Designing a minibinder against TusB

A phenylalanine on a helix stands out as the lone aromatic residue in one patch of TusB, a sulfurtransferase complex subunit from Gammaproteobacteria. Its neighbours are a mix of nonpolar, small polar and acidic residues.

The target sequence is: MSSFDTLHILNKSPEHPRAAQCLDLLSEGDALLLTENGVLLLSAGSLPAIGKVFALSPDVSARGVGNMVGNATLVGFGDMVSLSLQARRVISW

The starting binder, 67 residues long, is: SEERKERILREMHRIWVEGEDKEEGLEKLAKRHPEEFKEFVKEVLKSNNEEAKRIVLKVGKKMGLFN

Predicted complex (target, then binder):
Amino acid sequence: MSSFDTLHILNKSPEHPRAAQCLDLLSEGDALLLTENGVLLLSAGSLPAIGKVFALSPDVSARGVGNMVGNATLVGFGDMVSLSLQARRVISW
Amino acid sequence: SEERKERILREMHRIWVEGEDKEEGLEKLAKRHPEEFKEFVKEVLKSNNEEAKRIVLKVGKKMGLFN
Repeated sequence: MSSFDTLHILNKSPEHPRAAQCLDLLSEGDALLLTENGVLLLSAGSLPAIGKVFALSPDVSARGVGNMVGNATLVGFGDMVSLSLQARRVISW
Repeated sequence: SEERKERILREMHRIWVEGEDKEEGLEKLAKRHPEEFKEFVKEVLKSNNEEAKRIVLKVGKKMGLFN
């Protein structure tokens, strides 16, 4: 039924308290989708070691961090919708 | 026009993810943006989420978007 337990959608920059809360809650079997200012986590170099990390490509391009994707997977709008529907639940931070 | 379309689809996705009344929120946007709603439905129908499929199909029927 679902590909993973919780999809965490983070749209806050790395310095925002919600970003730290999101990363603390991220568990085995979860996924993290970086959108808007959340894609700046790529440039901070502190991607979480657990869970699968995705970044929304238009937001990455808009903020000029495309060279810093690392192990994160770039996704388009259609993939973002698909990820949100594959999760057992979604939390927006 | 493509930027506007993307913004509207992001809002529909946000309503799905964050909304307490998914059906009502989607109806309002579908009424004003029927073509973008049809595209959202296509993505939902690709999924295995039967509740999501039921809701978007119900909204589409209410709005007269599916013959």

All structures here are computed, as are the binding effects judged from them; nothing is measured. Each mutant carries edits to the baseline, the best binder so far. The first baseline is the starting design, which the modelling cannot place reliably on the target.

Mutant 1 is E6->D + V17->A, shortening two residues in binder helix 1 whose contacts are unknown. Would dropping it mean missing a better binder?

Prediction: No, binding is expected to decline. The mutant has no reliable placement either, so contacts cannot explain the loss or assign it to one edit.

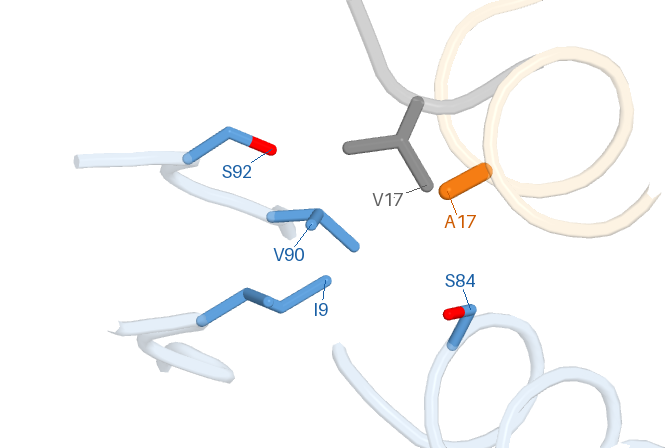
V17->A near target I9, S84, V90 and S92, with the old side chain gray, the new one orange and target residues blue. In every panel, a dashed line is a polar contact in that particular model; some don't hold up in repeat predictions, and the text doesn't count them.

Mutant 2, H13->E, replaces a helix 1 histidine, also without known partners, with an acid. What happens to complex formation?

Prediction: It is disfavoured. No trustworthy complex emerges to show whether the lost ring or the added charge matters.

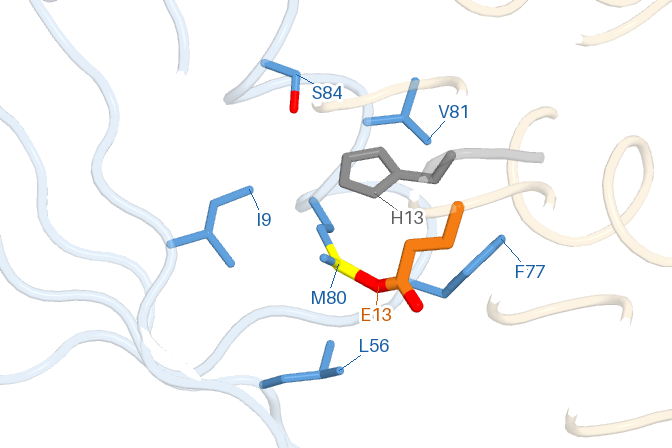
H13->E near target F77, M80, V81 and S84.

Mutant 3, N48->D, turns an amide into an acid at a binder loop position with no established contacts. What verdict would you give it?

Prediction: Neutral; computed binding is flat. Binder D48 has no lasting contact with the target, which may be why. The edit is not kept.

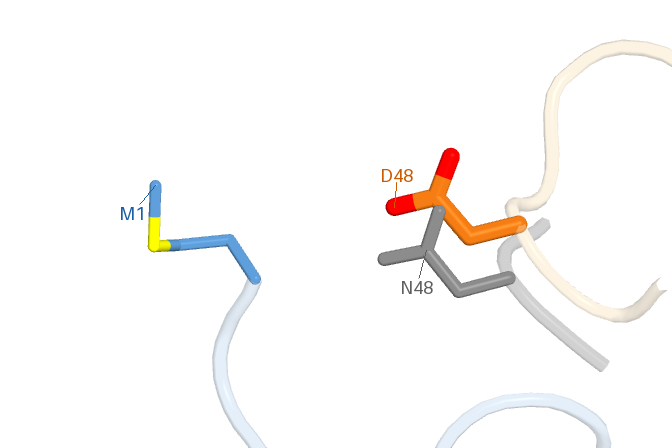
N48->D with target M1.

Mutant 4, E6->L, makes a helix 1 acid nonpolar, its surroundings still undefined. Would it bind more weakly than the baseline, or more strongly?

Prediction: Probably neither; the two are modelled as roughly equal. The binder's placement remains uncertain, and the starting design stays.

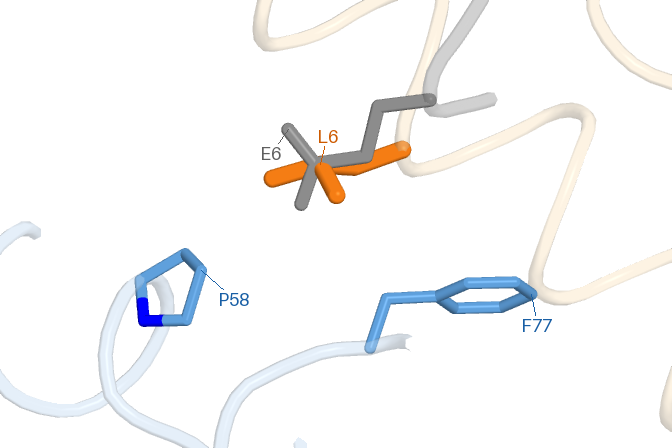
E6->L near target P58 and F77.

Mutant 5, K5->R, exchanges one positive side chain for another in helix 1, where the lysine has no assignable contacts. Would leaving it out cost us a better binder?

Prediction: Yes, it is expected to bind better, and it becomes the baseline. The complex is now defined well enough to read contacts, yet binder R5 makes no steady one. Its benefit may be indirect, perhaps through arginine's somewhat greater preference for helices.

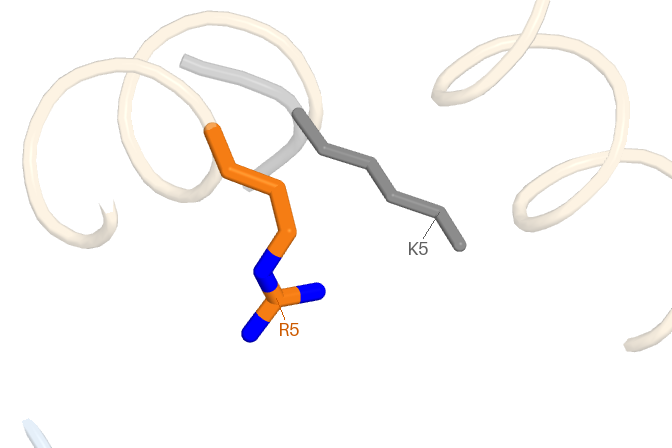
K5->R, with no target residue close enough to draw.

Mutant 6 is E18->L + E43->N. Binder E18 lies against target S92 and hydrogen bonds to it, while binder E43, in helix 3, rests on target G78 and V81. How does complex formation respond?

Prediction: It is disfavoured, and the placement becomes uncertain again. Leucine's side chain cannot make the hydrogen bond, a plausible cost, though the shorter residue at 43 could also contribute.

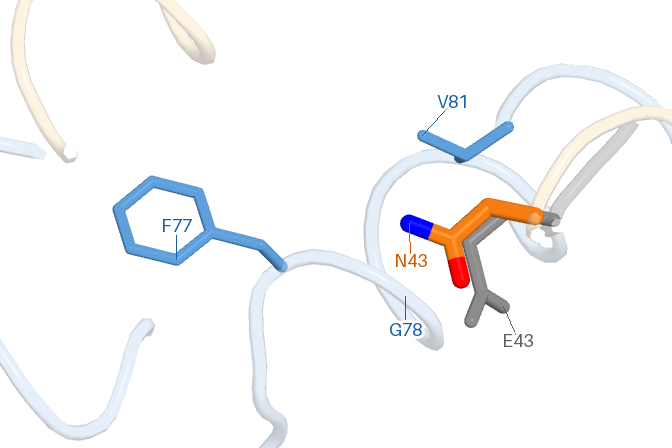
E43->N near target F77, G78 and V81.

Mutant 7, V17->L, enlarges a binder valine that sits against V90 on a target strand. What is your verdict on binding?

Prediction: Unfavourable; modelled binding goes down, with no dependable complex. Both residues are nonpolar, so shape is the likely issue: leucine branches farther from the backbone and may fit less well here.

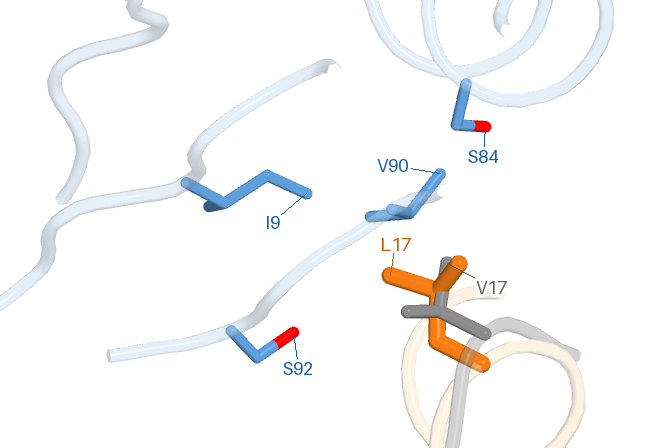
V17->L near target I9, S84, V90 and S92.

Mutant 8, S47->M, changes a binder loop serine that touches target L85. Is binding weaker or stronger than the baseline's?

Prediction: Much weaker, most likely. The binder loses its defined position, suggesting that a long methionine does not fit where the small serine does, or that it disturbs the loop.

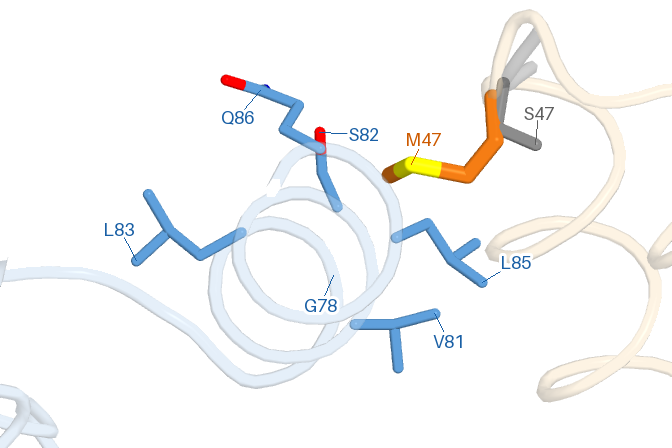
S47->M overlaid on the baseline's pose, near target V81, S82, L85 and Q86.

Mutant 9 is F40->Q + E43->D, both in binder helix 3. The two original residues contact target V81, and the glutamate also meets target G78. Would skipping this mutant mean missing a better binder?

Prediction: No, computed binding declines and the docking is unclear. Trading a ring for an amide and shortening the acid both remove nonpolar surface, which probably leaves target V81 poorly covered. Their effects cannot be separated.

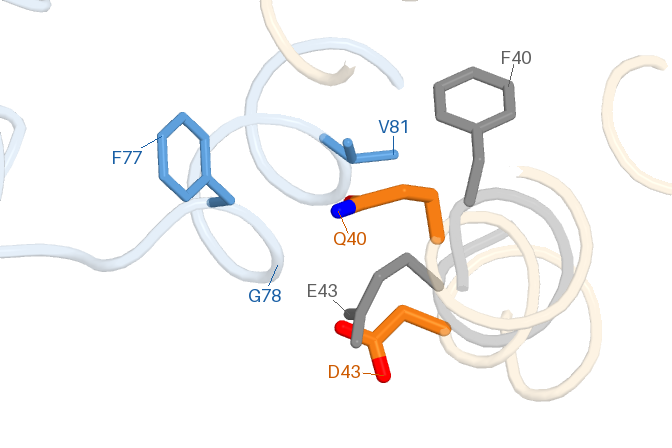
F40->Q + E43->D overlaid on the baseline's pose, near target F77, G78 and V81.

Mutant 10 is R10->A. This helix 1 arginine forms a salt bridge with target D59 and leans on target F77. What do you expect for complex formation?

Prediction: It is strongly disfavoured, and no convincing complex remains. Alanine has neither charge nor reach, so it probably forfeits both interactions.

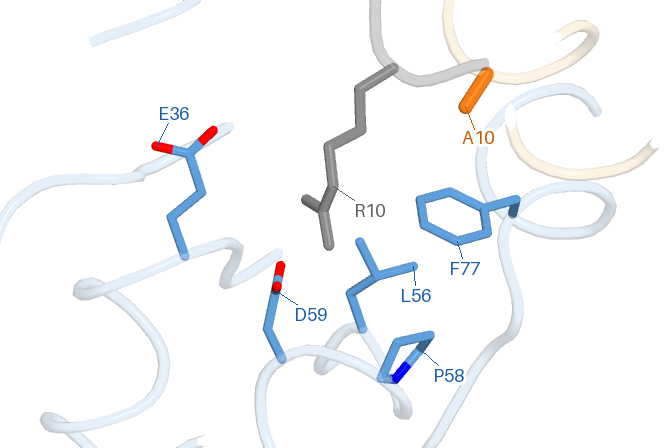
R10->A near target E36, D59 and F77.

Mutant 11, R10->L, gives the same partner of target D59 and F77 a sizeable nonpolar side chain. How would you judge it?

Prediction: Unfavourable; modelled binding falls, though less than with alanine. The placement is uncertain, but leucine may preserve some contact with the aromatic ring while losing the salt bridge.

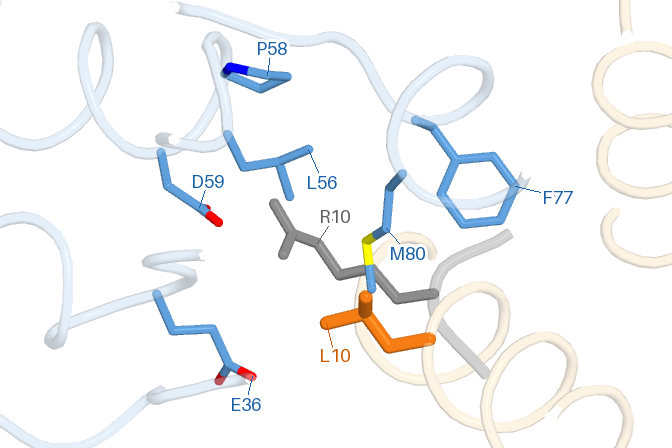
R10->L near target D59, F77 and M80.

Mutant 12 is R10->G + V44->T. Alongside the arginine that spans target D59 and F77, it changes a helix 3 valine that only grazes target V81 and L85. Weaker or stronger?

Prediction: Far weaker in all likelihood, with no settled arrangement. The alanine result suggests that losing the arginine is explanation enough, and glycine may also loosen the helix. Threonine's share is unknown.

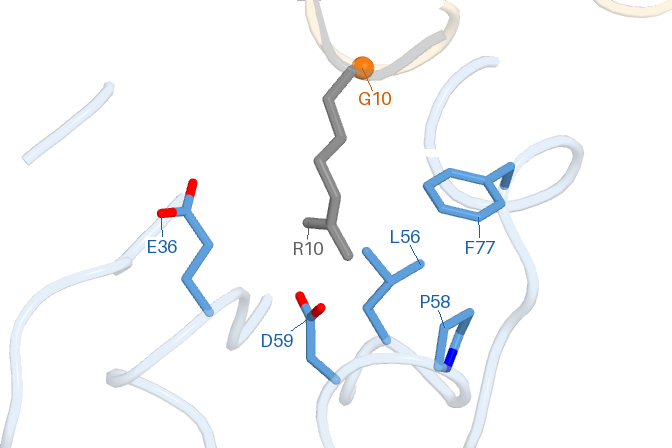
R10->G overlaid on the baseline's pose, near target E36, D59 and F77.

Mutant 13 is V17->I + E43->F. The binder's valine contacts target V90, and its glutamate contacts target G78 and V81. If we set this mutant aside, do we miss a better binder?

Prediction: Yes, computed binding improves, and both edits enter the baseline. Binder I17 stays on target V90, while binder F43 keeps the glutamate's partners and adds target F77. Binder A52 now meets target L85 too. A ring plausibly suits this nonpolar patch better than an acid, and isoleucine, unlike leucine, retains valine's branching next to the backbone. Neither edit can be credited alone.

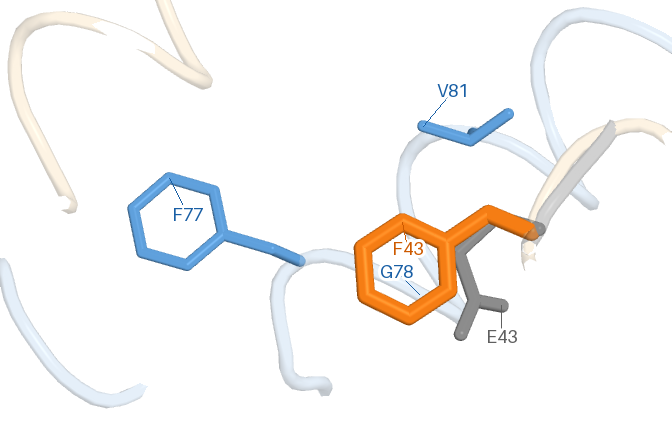
E43->F near target F77, G78 and V81.

Mutant 14, W16->L, puts a smaller side chain in place of a helix 1 tryptophan resting on target L85. How is complex formation affected?

Prediction: It is strongly favoured, and the edit is carried forward. Binder L16 still touches target L85. Binder H13 and F40 gain contact with target F77 as binder E6 loses it, and binder I17 reaches target S84. Removing bulk may let the helices settle more snugly on the target.

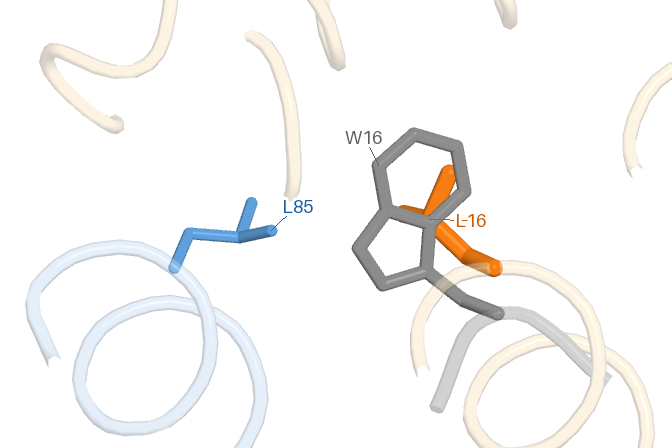
W16->L beside target L85.

Mutant 15 is L9->E + R10->V. Both original helix 1 residues lie against target F77, and the arginine also pairs with target D59. What verdict does it earn?

Prediction: Very unfavourable; expected binding drops sharply and the complex is poorly defined. Valine cannot form the salt bridge, and glutamate would bring a charge beside the nonpolar ring. Either or both may be responsible.

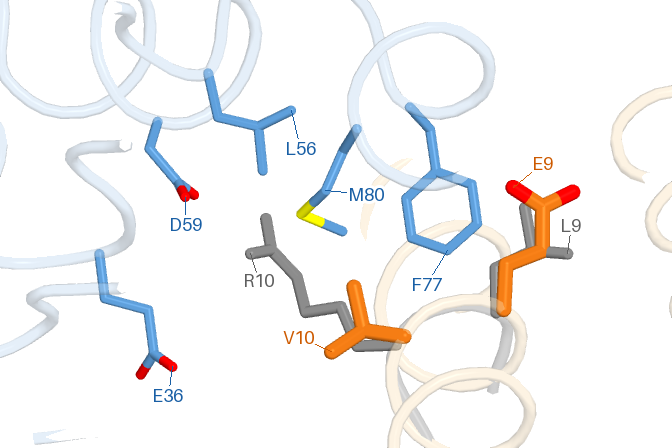
L9->E + R10->V overlaid on the baseline's pose, near target D59, F77 and M80.

Mutant 16 is D21->N + F43->W + I55->L. Binder F43 covers target F77, G78 and V81, whereas binder D21, in a loop, and I55, in helix 4, have no consistent target contact. Does it bind more weakly or more strongly than the baseline?

Prediction: More strongly, most likely, and all three edits are kept. Binder W43 has the same partners, and the other two still do not engage the target. Target F77 regains binder E6 but loses binder H13 and F40. The broader ring may cover the patch better, although indirect effects of the other edits are also possible.

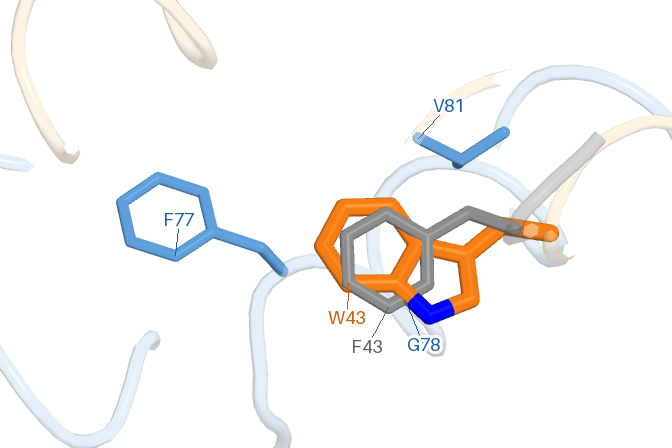
F43->W near target F77, G78 and V81.

Mutant 17 is H13->F + N49->D. Binder H13 nestles against target M80 and V81 and hydrogen bonds to target S84. Binder N49, in a loop, touches target L85 and hydrogen bonds to its backbone. Would omitting this mutant mean overlooking a better binder?

Prediction: No, modelled binding declines steeply. Binder F13 contacts target I9, M80, V81 and S84, and binder D49 still touches target L85, but both hydrogen bonds vanish. Binder L9 also leaves target F77. Neither new side chain can donate a hydrogen bond, and the added nonpolar contact apparently fails to compensate. Which edit costs more is unresolved.

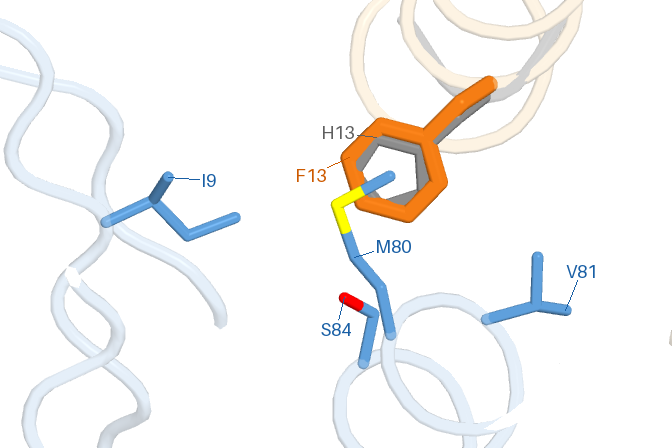
H13->F near target I9, M80, V81 and S84.

Mutant 18, L16->R, places a long, positive side chain where the binder's leucine meets target L85. What follows for complex formation?

Prediction: It is strongly disfavoured, and the binder has no reliable placement. Bulk and charge probably both suit this nonpolar spot poorly, consistent with leucine also outperforming tryptophan.

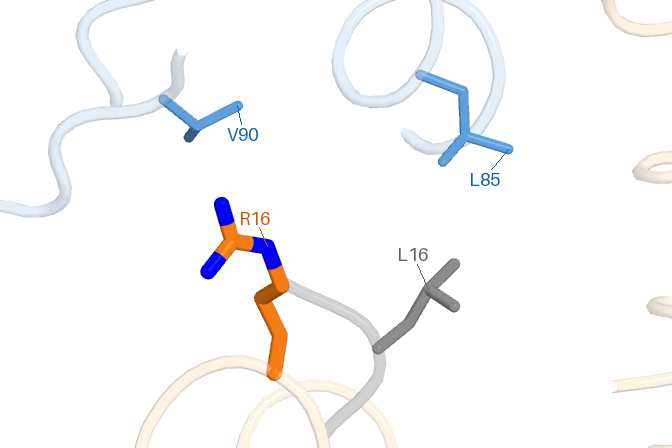
L16->R overlaid on the baseline's pose, near target L85 and V90.

The best design overall is mutant 16, with the sequence: SEERRERILREMHRILIEGENKEEGLEKLAKRHPEEFKEFVKWVLKSNNEEAKRLVLKVGKKMGLFN

Relative to the start it carries K5->R + W16->L + V17->I + D21->N + E43->W + I55->L. It is predicted to bind far better, with a confidently modelled interface.

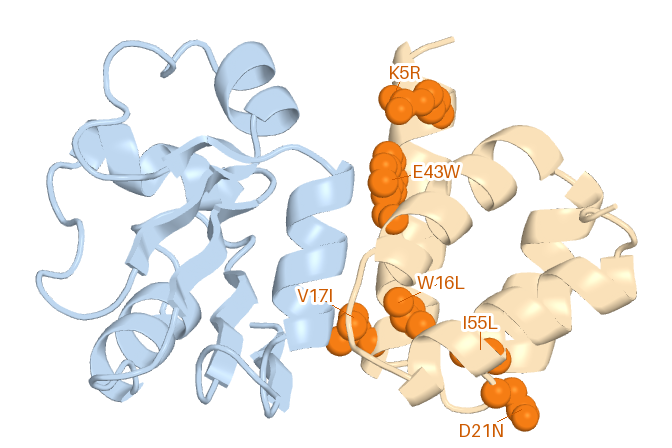
The final complex, with the target pale blue, the binder pale orange and side chains that differ from the start as orange spheres.

The predictions favour a binder that covers target F77, V81, L85 and V90 with well-fitted nonpolar groups while keeping a few polar links. On binder helix 1, that means arginine at 10 for target D59 and F77, leucine at 16 for target L85, and isoleucine or valine at 17 for target V90. In the binder's loop, the small serine at 47 is preferred to methionine.

Combined edits give more tentative support to aromatic residues at binder positions 40 and 43 over target V81, and to leucine at 9 against target F77. The same holds for hydrogen bonds from binder H13, E18 and N49 to target S84, S92 and the L85 backbone, respectively. Arginine at binder position 5 helps without an evident contact. The changes to avoid in the binder are replacing R10, putting bulk or positive charge at 16, using leucine at 17, and giving up those hydrogen bonds.